Biochemist: A histidine marks one edge of this site on LuxU, a phosphorelay protein from Vibrio. The target sequence is: MELINKNKIAHLAQEIGEENVPILLDIFLSELSAYTQKLADQNLPDKIEYLKDISHALKSSAASFGADKLCAKAVDIDSKGKANCIFDEAEEVAAMRALIEETHRCYCHLMD

The starting minibinder, of 78 residues, is: SEEEESAEYFRLQKELVNIIKKLAKKRASPDVIIDSYKKFAPKIKDPEQRRRAHNIFSVLLRFRTPDEDLFKEFAKLQ

Modelled complex:
């Protein structure tokens, strides 16, 4: 499973026009940055609830941009949330932060 | 004319980009995103430009809401 699926990025370009891909990708990257900032915030009172919230959104947004590893992680968390699984907060937050940061870096390199 | 159609295309493209950036920056609710599409889409006469605009608003909507009910409703507005 790829971190970024370039075929899905090409499909997105066909759907929205090539000139609009950088615009929407920049918005997506800004969303990812906001997620990692919130997950790193020591004052956030319920990181698991936030993690569930962003994972629900990432299922479709990450898929749209070809972020396949991030999408798979979001699906896993959303499924566990719906099943009322007990989360290891520190482990799950750290894993999602690391994956989001890696994904963000990869898109930045593709845009160079 | 072809020149007038090209100018209209670029004018609408610029307006679309401004709308999308504004909606994203203020983290607009799903209802506001859908309403913005409803107001903008009738201006677009070119079918391909309209299809692209619908798809762009769909991507933006995915940042704000769980998938199913609103996505189905929005799909009907093509």
């Amino acid at each position: 499973m790829e971190l970024i699926n370039k075929n899905k990025i090409a499909h997105l370009a066909q759907e929205i026009g090539e000139e609009n891909v950088p615009i929407l990708l920049d918005i997506f990257l800004s969303e990812l940055s906001a997620y990692t900032q919130k997950l790193a915030d020591q004052n956030l009172p319920d990181k698991i609830e936030y993690l569930k919230d962003i994972s629900h959104a990432l299922k479709s947004s990450a898929a749209s941009f070809g972020a396949d590893k991030l999408c798979a992680k979001a699906v896993d968390i959303d499924s566990k949330g719906k099943a009322n699984c007990i989360f290891d907060e520190a482990e799950e937050v750290a894993a999602m932060r690391a994956l989001i940061e890696e994904t963000h870096r990869c898109y930045c390199h593709l845009m160079d | 004319s072809e020149e007038e159609e090209s100018a209209e295309y670029f004018r609408l493209q610029k307006e679309l980009v401004n709308i999308i950036k504004k909606l994203a920056k203020k983290r607009a609710s799903p209802d506001v995103i859908i309403d913005s599409y409803k107001k903008f889409a009738p201006k677009i006469k070119d079918p391909e430009q309209r299809r692209r605009a619908h798809n762009i608003f769909s991507v933006l909507l995915r940042f704000r809401t769980p998938d199913e009910d609103l996505f189905k409703e929005f799909a009907k507005l093509q």

How do they meet?

Structural biologist: Every structure and outcome here is computed, not measured. The binder's helices 1 and 3 cover a hydrophobic patch around target L24, I27, F28 and F65. Target E15, E19 and E31 border it, and a binder loop reaches that histidine, H56. Each variant edits the parent, meaning the best binder so far, and is compared with it.

Biochemist: How would you describe the impact of R51Q and N55M?

Structural biologist: Negative, the prediction says. Both helix 3 residues normally engage target E15. Q51 loses its salt bridge there and its hydrogen bond to the target's Q14 backbone. M55 rests against target E15 and I16, but that packing apparently cannot replace the polar contacts.

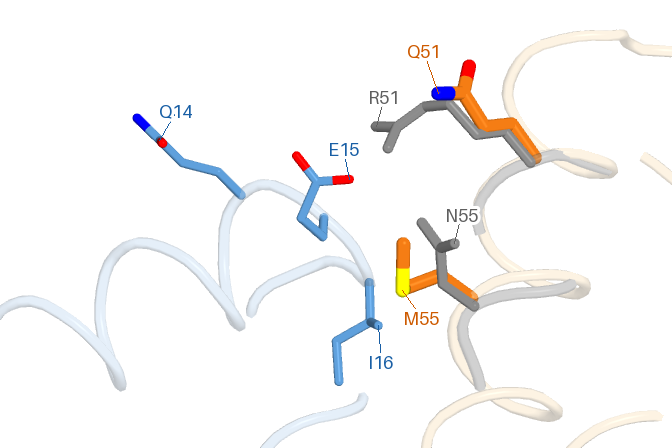
N55M and R51Q, with old side chains in gray, new ones in orange, and target Q14, E15 and I16 in blue. Only one of the repeated predictions is pictured each time, with dashes for its possible hydrogen bonds; only those that persist from model to model count as bonds in the text.

Biochemist: Do R52T and I56Y hurt binding?

Structural biologist: Yes, predicted binding falls sharply. In helix 3, T52 gives up packing against target I16 and G17 and a salt bridge to E19. Y56 hydrogen-bonds to target N20 but leaves I16. Binder Q13, R51 and N55 also lose polar contacts, suggesting a wider disturbance.

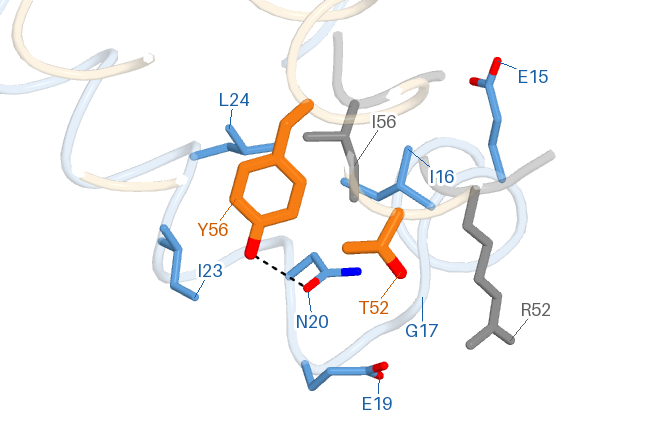
I56Y and R52T beside target I16, G17, E19, N20 and L24.

Biochemist: Rate R62H with D67L: helps, hurts, or neutral?

Structural biologist: Hurts, as modelled. H62 in helix 3 stays against target S60 and adds a hydrogen bond to S64, while loop residue L67 newly grazes that same S60. These contacts don't explain the decline.

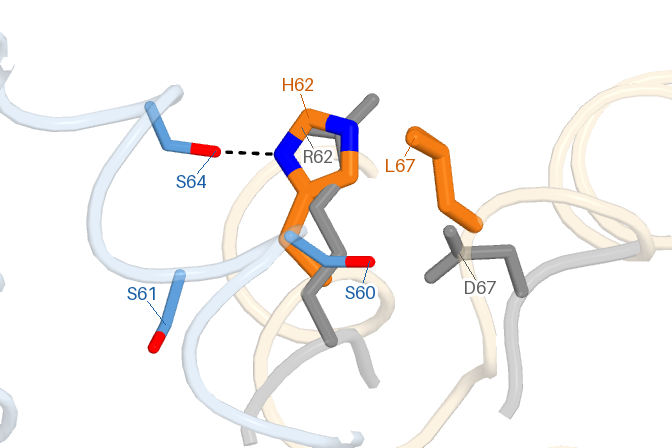
R62H and D67L near target S60, S61 and S64.

Biochemist: Is the I20K, R52A, F63Y variant predicted to bind more strongly?

Structural biologist: No, it appears far weaker, and its placement is too uncertain to read contacts. In the parent, helix 1's I20 skims target L24 and I27, and helix 3's F63 sits against the hydrophobic patch. Adding a charge and a hydroxyl there may be costly, as may truncating binder R52.

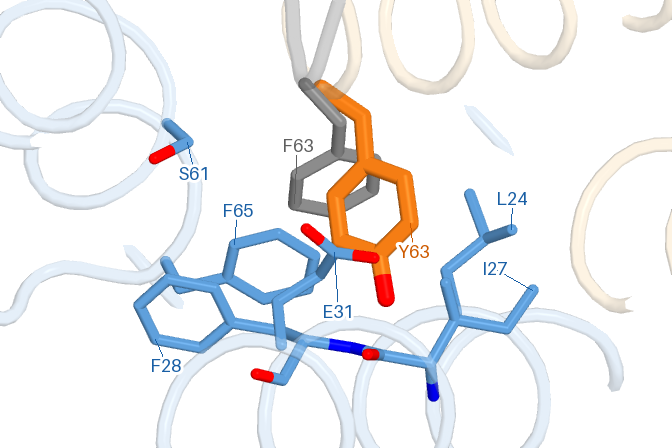
F63Y laid onto the parent's pose, among target L24, I27, F28, E31, S61 and F65.

Biochemist: What is the impact of R27Y and R64H?

Structural biologist: Negative, by prediction. The binder's loop R27 and helix 3 R64 both form salt bridges with target E31. Tyrosine only brushes that glutamate and histidine has no lasting contact, so its charge probably goes uncompensated.

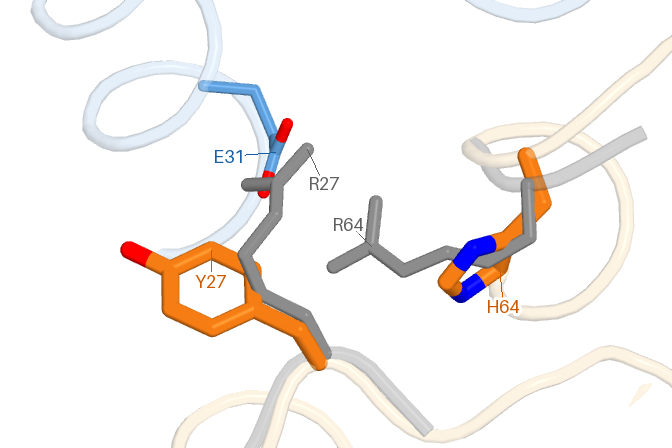
R27Y and R64H around target E31.

Biochemist: Do V17L, R51E and R52W hurt?

Structural biologist: Yes, the computed loss is large. L17 in helix 1 still meets target I23. However, E51 loses arginine's contacts and may repel target E15, which also loses a hydrogen bond from binder N55. Despite its size, W52 only skims the target around I16 and G17.

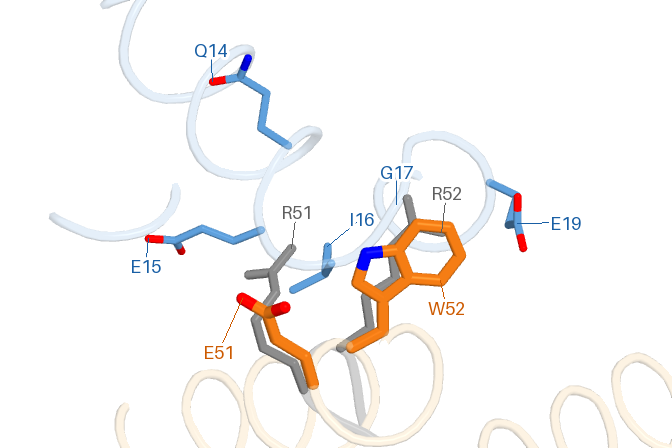
R52W and R51E beside target Q14, E15, I16, G17 and E19.

Biochemist: How do you rate R27K, I56Y and R62N?

Structural biologist: They hurt predicted binding badly. K27 preserves the salt bridge to target E31, and N62 adds a hydrogen bond to target S64. But Y56 again leaves target I16, and binder Q13 again loses target N20. Tyrosine may be too bulky here, though no variant tests it alone.

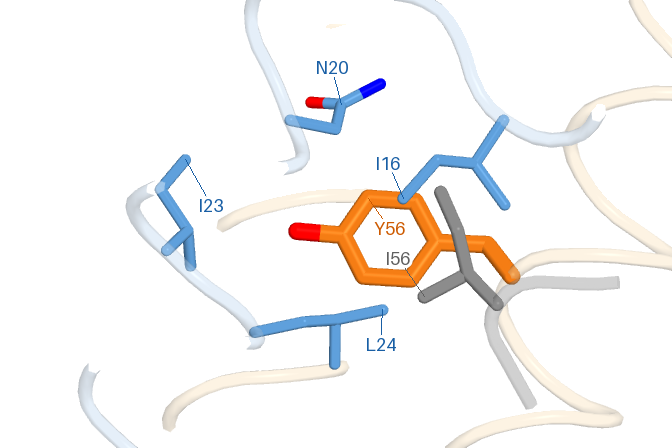
I56Y among target I16, N20, I23 and L24.

Biochemist: Is the R27I, R62K, R64M variant expected to bind more strongly?

Structural biologist: No, it is modelled as weaker. K62 still rests against target S60, but the two hydrophobic replacements cannot pair with target E31, and both salt bridges disappear. Binder R51 also loses its bridge to target E15.

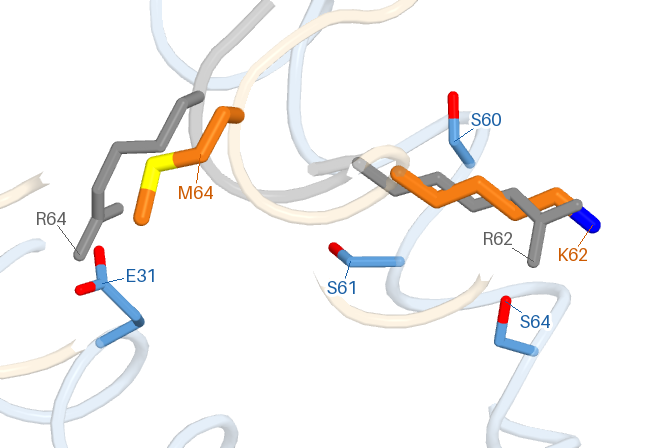
R62K and R64M with target E31, S60, S61 and S64.

Biochemist: How would you describe the effect of K21I and P66Y?

Structural biologist: Negligible in the prediction, so the parent stays. Position 21 in helix 1 grazes target I23 either way, and the loop's Y66 leans on target H56 as proline does. Both positions seem tolerant.

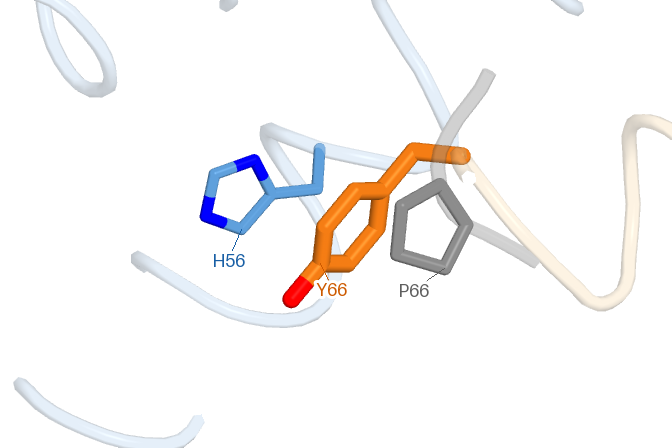
P66Y next to target H56.

Biochemist: Do Q13L, R52L and D67N hurt binding?

Structural biologist: Yes, severely in the model, which finds no reliable placement. Leucines cannot reproduce the hydrogen bond from helix 1's Q13 to target N20, or R52's bridge to target E19. Binder D67 has no stable contact to lose, so the leucines are likelier causes.

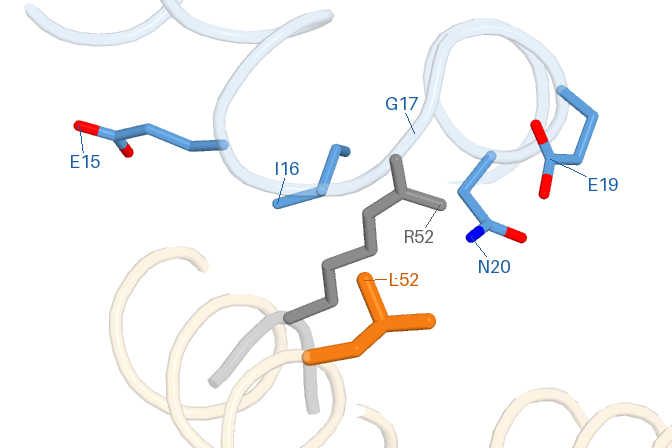
R52L near target E15, I16, G17, E19 and N20.

Biochemist: Rate V17Y with R51K.

Structural biologist: The pair hurts greatly, as computed. Y17 still meets target I23, but K51 holds no lasting contact, suggesting positive charge alone is insufficient. Hydrogen bonds from binder Q13 to target N20 and binder N55 to target E15 also vanish.

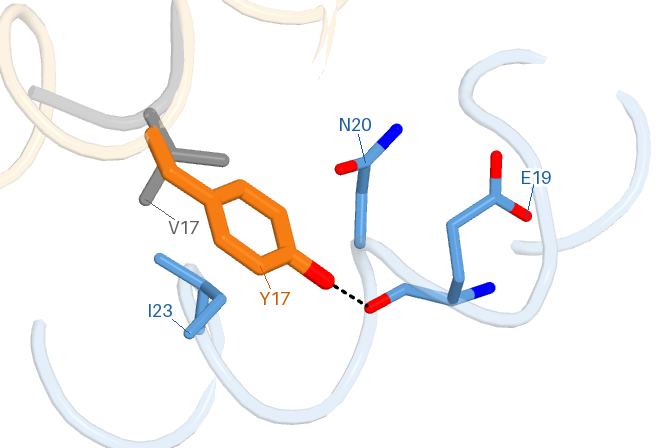
V17Y beside target E19, N20 and I23.

Biochemist: Is the K21Q, I56T variant predicted to bind more strongly?

Structural biologist: No, it appears comparable, and the starting design remains the parent. Q21 still grazes target I23. The smaller T56 keeps target L24 and hydrogen-bonds to N20, while binder N55 takes up packing against target I16. That may offset a lost salt bridge and hydrogen bond to target E15.

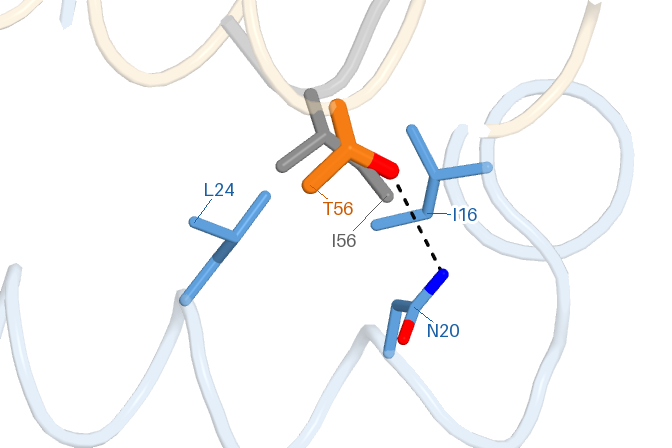
I56T among target I16, N20 and L24.

Biochemist: What impact do V17L, K21E and N55Q have?

Structural biologist: Strongly negative, by prediction. L17 and E21 meet target I23 much as before. Q55 still touches target E15 but loses the hydrogen bonds to its backbone and side chain. The extra methylene may misplace the amide, although the charge reversal at binder position 21 could contribute.

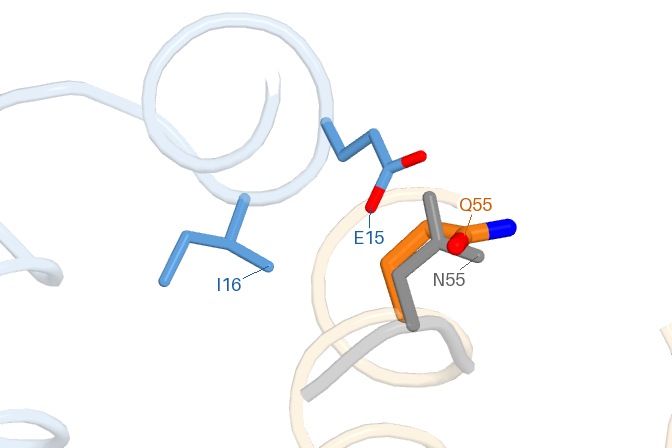
N55Q beside target E15 and I16.

Biochemist: Do E48K, R52H and I56S hurt?

Structural biologist: No, they help predicted binding, and all three enter the new parent. Position 48 in helix 3 has no stable contact either way. H52 retains packing against target I16 and G17 without the E19 salt bridge, and binder R51 loses its bridge to target E15. S56 touches the target only lightly, but binder Q13, I20 and K21 now pack against target E19, L24 and I23, respectively. Perhaps the small serine lets helix 1 settle closer, though no single edit can take the credit.

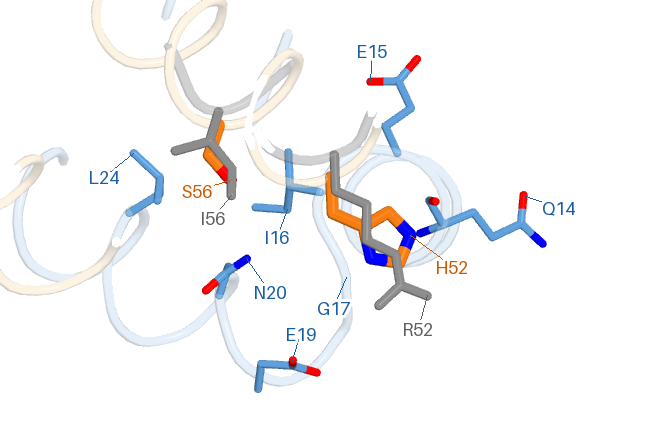
R52H and I56S with target I16, G17, E19, N20 and L24.

Biochemist: Rate R51N with R64D: helps, hurts, or neutral?

Structural biologist: Hurts, with a large computed drop. N51 loses the hydrogen bond to the target's Q14 backbone. D64 breaks a salt bridge with target E31 and probably repels it. Binder I20 and N55 also lose packing against target L24 and I16.

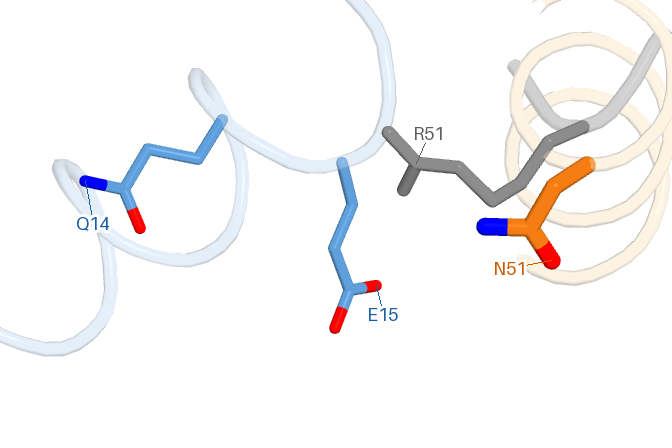
R51N near target Q14 and E15.

Biochemist: Is the F63I, P66G variant predicted to bind more strongly?

Structural biologist: Yes, it appears stronger, and both edits carry forward. I63 keeps target I27, F28 and F65, exchanging S61 for E31. G66 only brushes target H56, A57 and S60, while binder L60 gains packing against target I27. A smaller hydrophobic residue and a more flexible loop may improve the fit, but their effects are inseparable here.

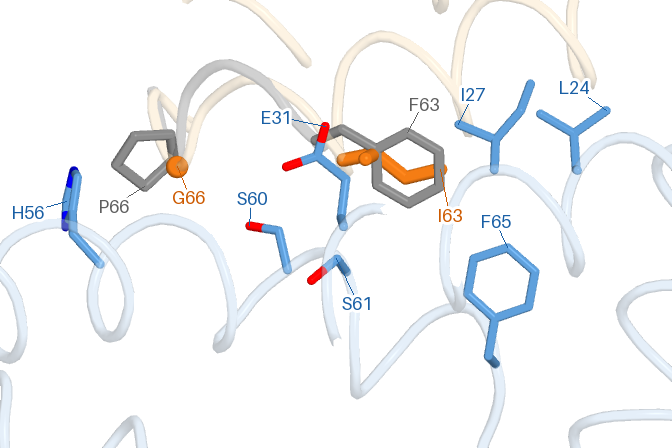
F63I and P66G with target I27, E31, H56, S60, S61 and F65.

Biochemist: How would you describe the impact of L60K, R62T and F71E?

Structural biologist: Very negative in the prediction, with no dependable bound arrangement. In the parent, helix 3's L60 meets target I27, while R62 and helix 4's F71 meet target S60. Charging two hydrophobic positions could disrupt the interface or the binder's own fold.

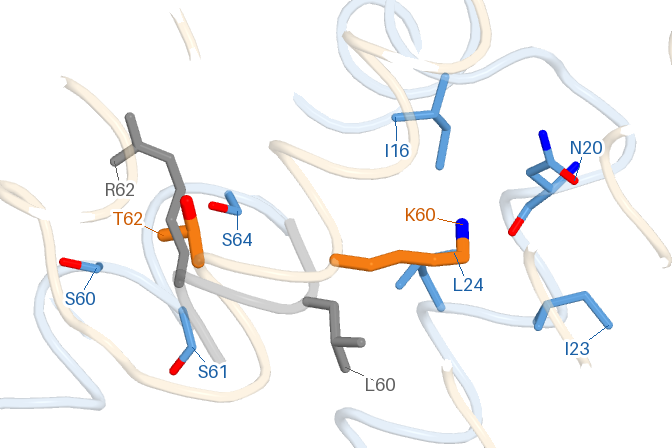
L60K and R62T laid onto the parent's pose, with target residues including L24, S60, S61 and S64.

Biochemist: Which design is best overall?

Structural biologist: The one carrying E48K, R52H, I56S, F63I and P66G. It is predicted to be far better than the start, with a confidently modelled interface. Its sequence is: SEEEESAEYFRLQKELVNIIKKLAKKRASPDVIIDSYKKFAPKIKDPKQRRHAHNSFSVLLRIRTGDEDLFKEFAKLQ

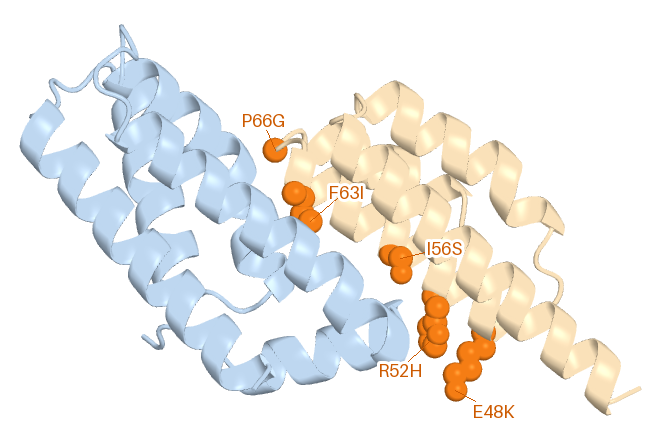
The final complex, with the target pale blue, the binder pale orange, and side chains that differ from the start as orange spheres.

Biochemist: So what does this target want from a binder?

Structural biologist: The predictions favor a hydrophobic center, with binder V17, I20, A24, V59, L60 and I63 covering target I23, L24, I27, F28 and F65. Beside it, they favor positive charges at binder positions 27 and 64, paired with target E31.

The other edge seems to need precise hydrogen bonds: binder Y9 to target E19, binder Q13 to target N20, and binder H52 and N55 to the target's Q14 and E15 backbone. Position 52 also seems to need close packing against target I16 and G17 more than a salt bridge. Binder R51 has no stable contact in the final model, yet every variant replacing it fares worse, so keeping it is prudent.

The predictions accept a small side chain at binder position 56 and variety at 21 and 66. They disfavor tyrosine at 56, longer replacements for N55, charges in the hydrophobic center, and leaving target E31 unpaired. Because every variant combines edits, each of these preferences remains an inference.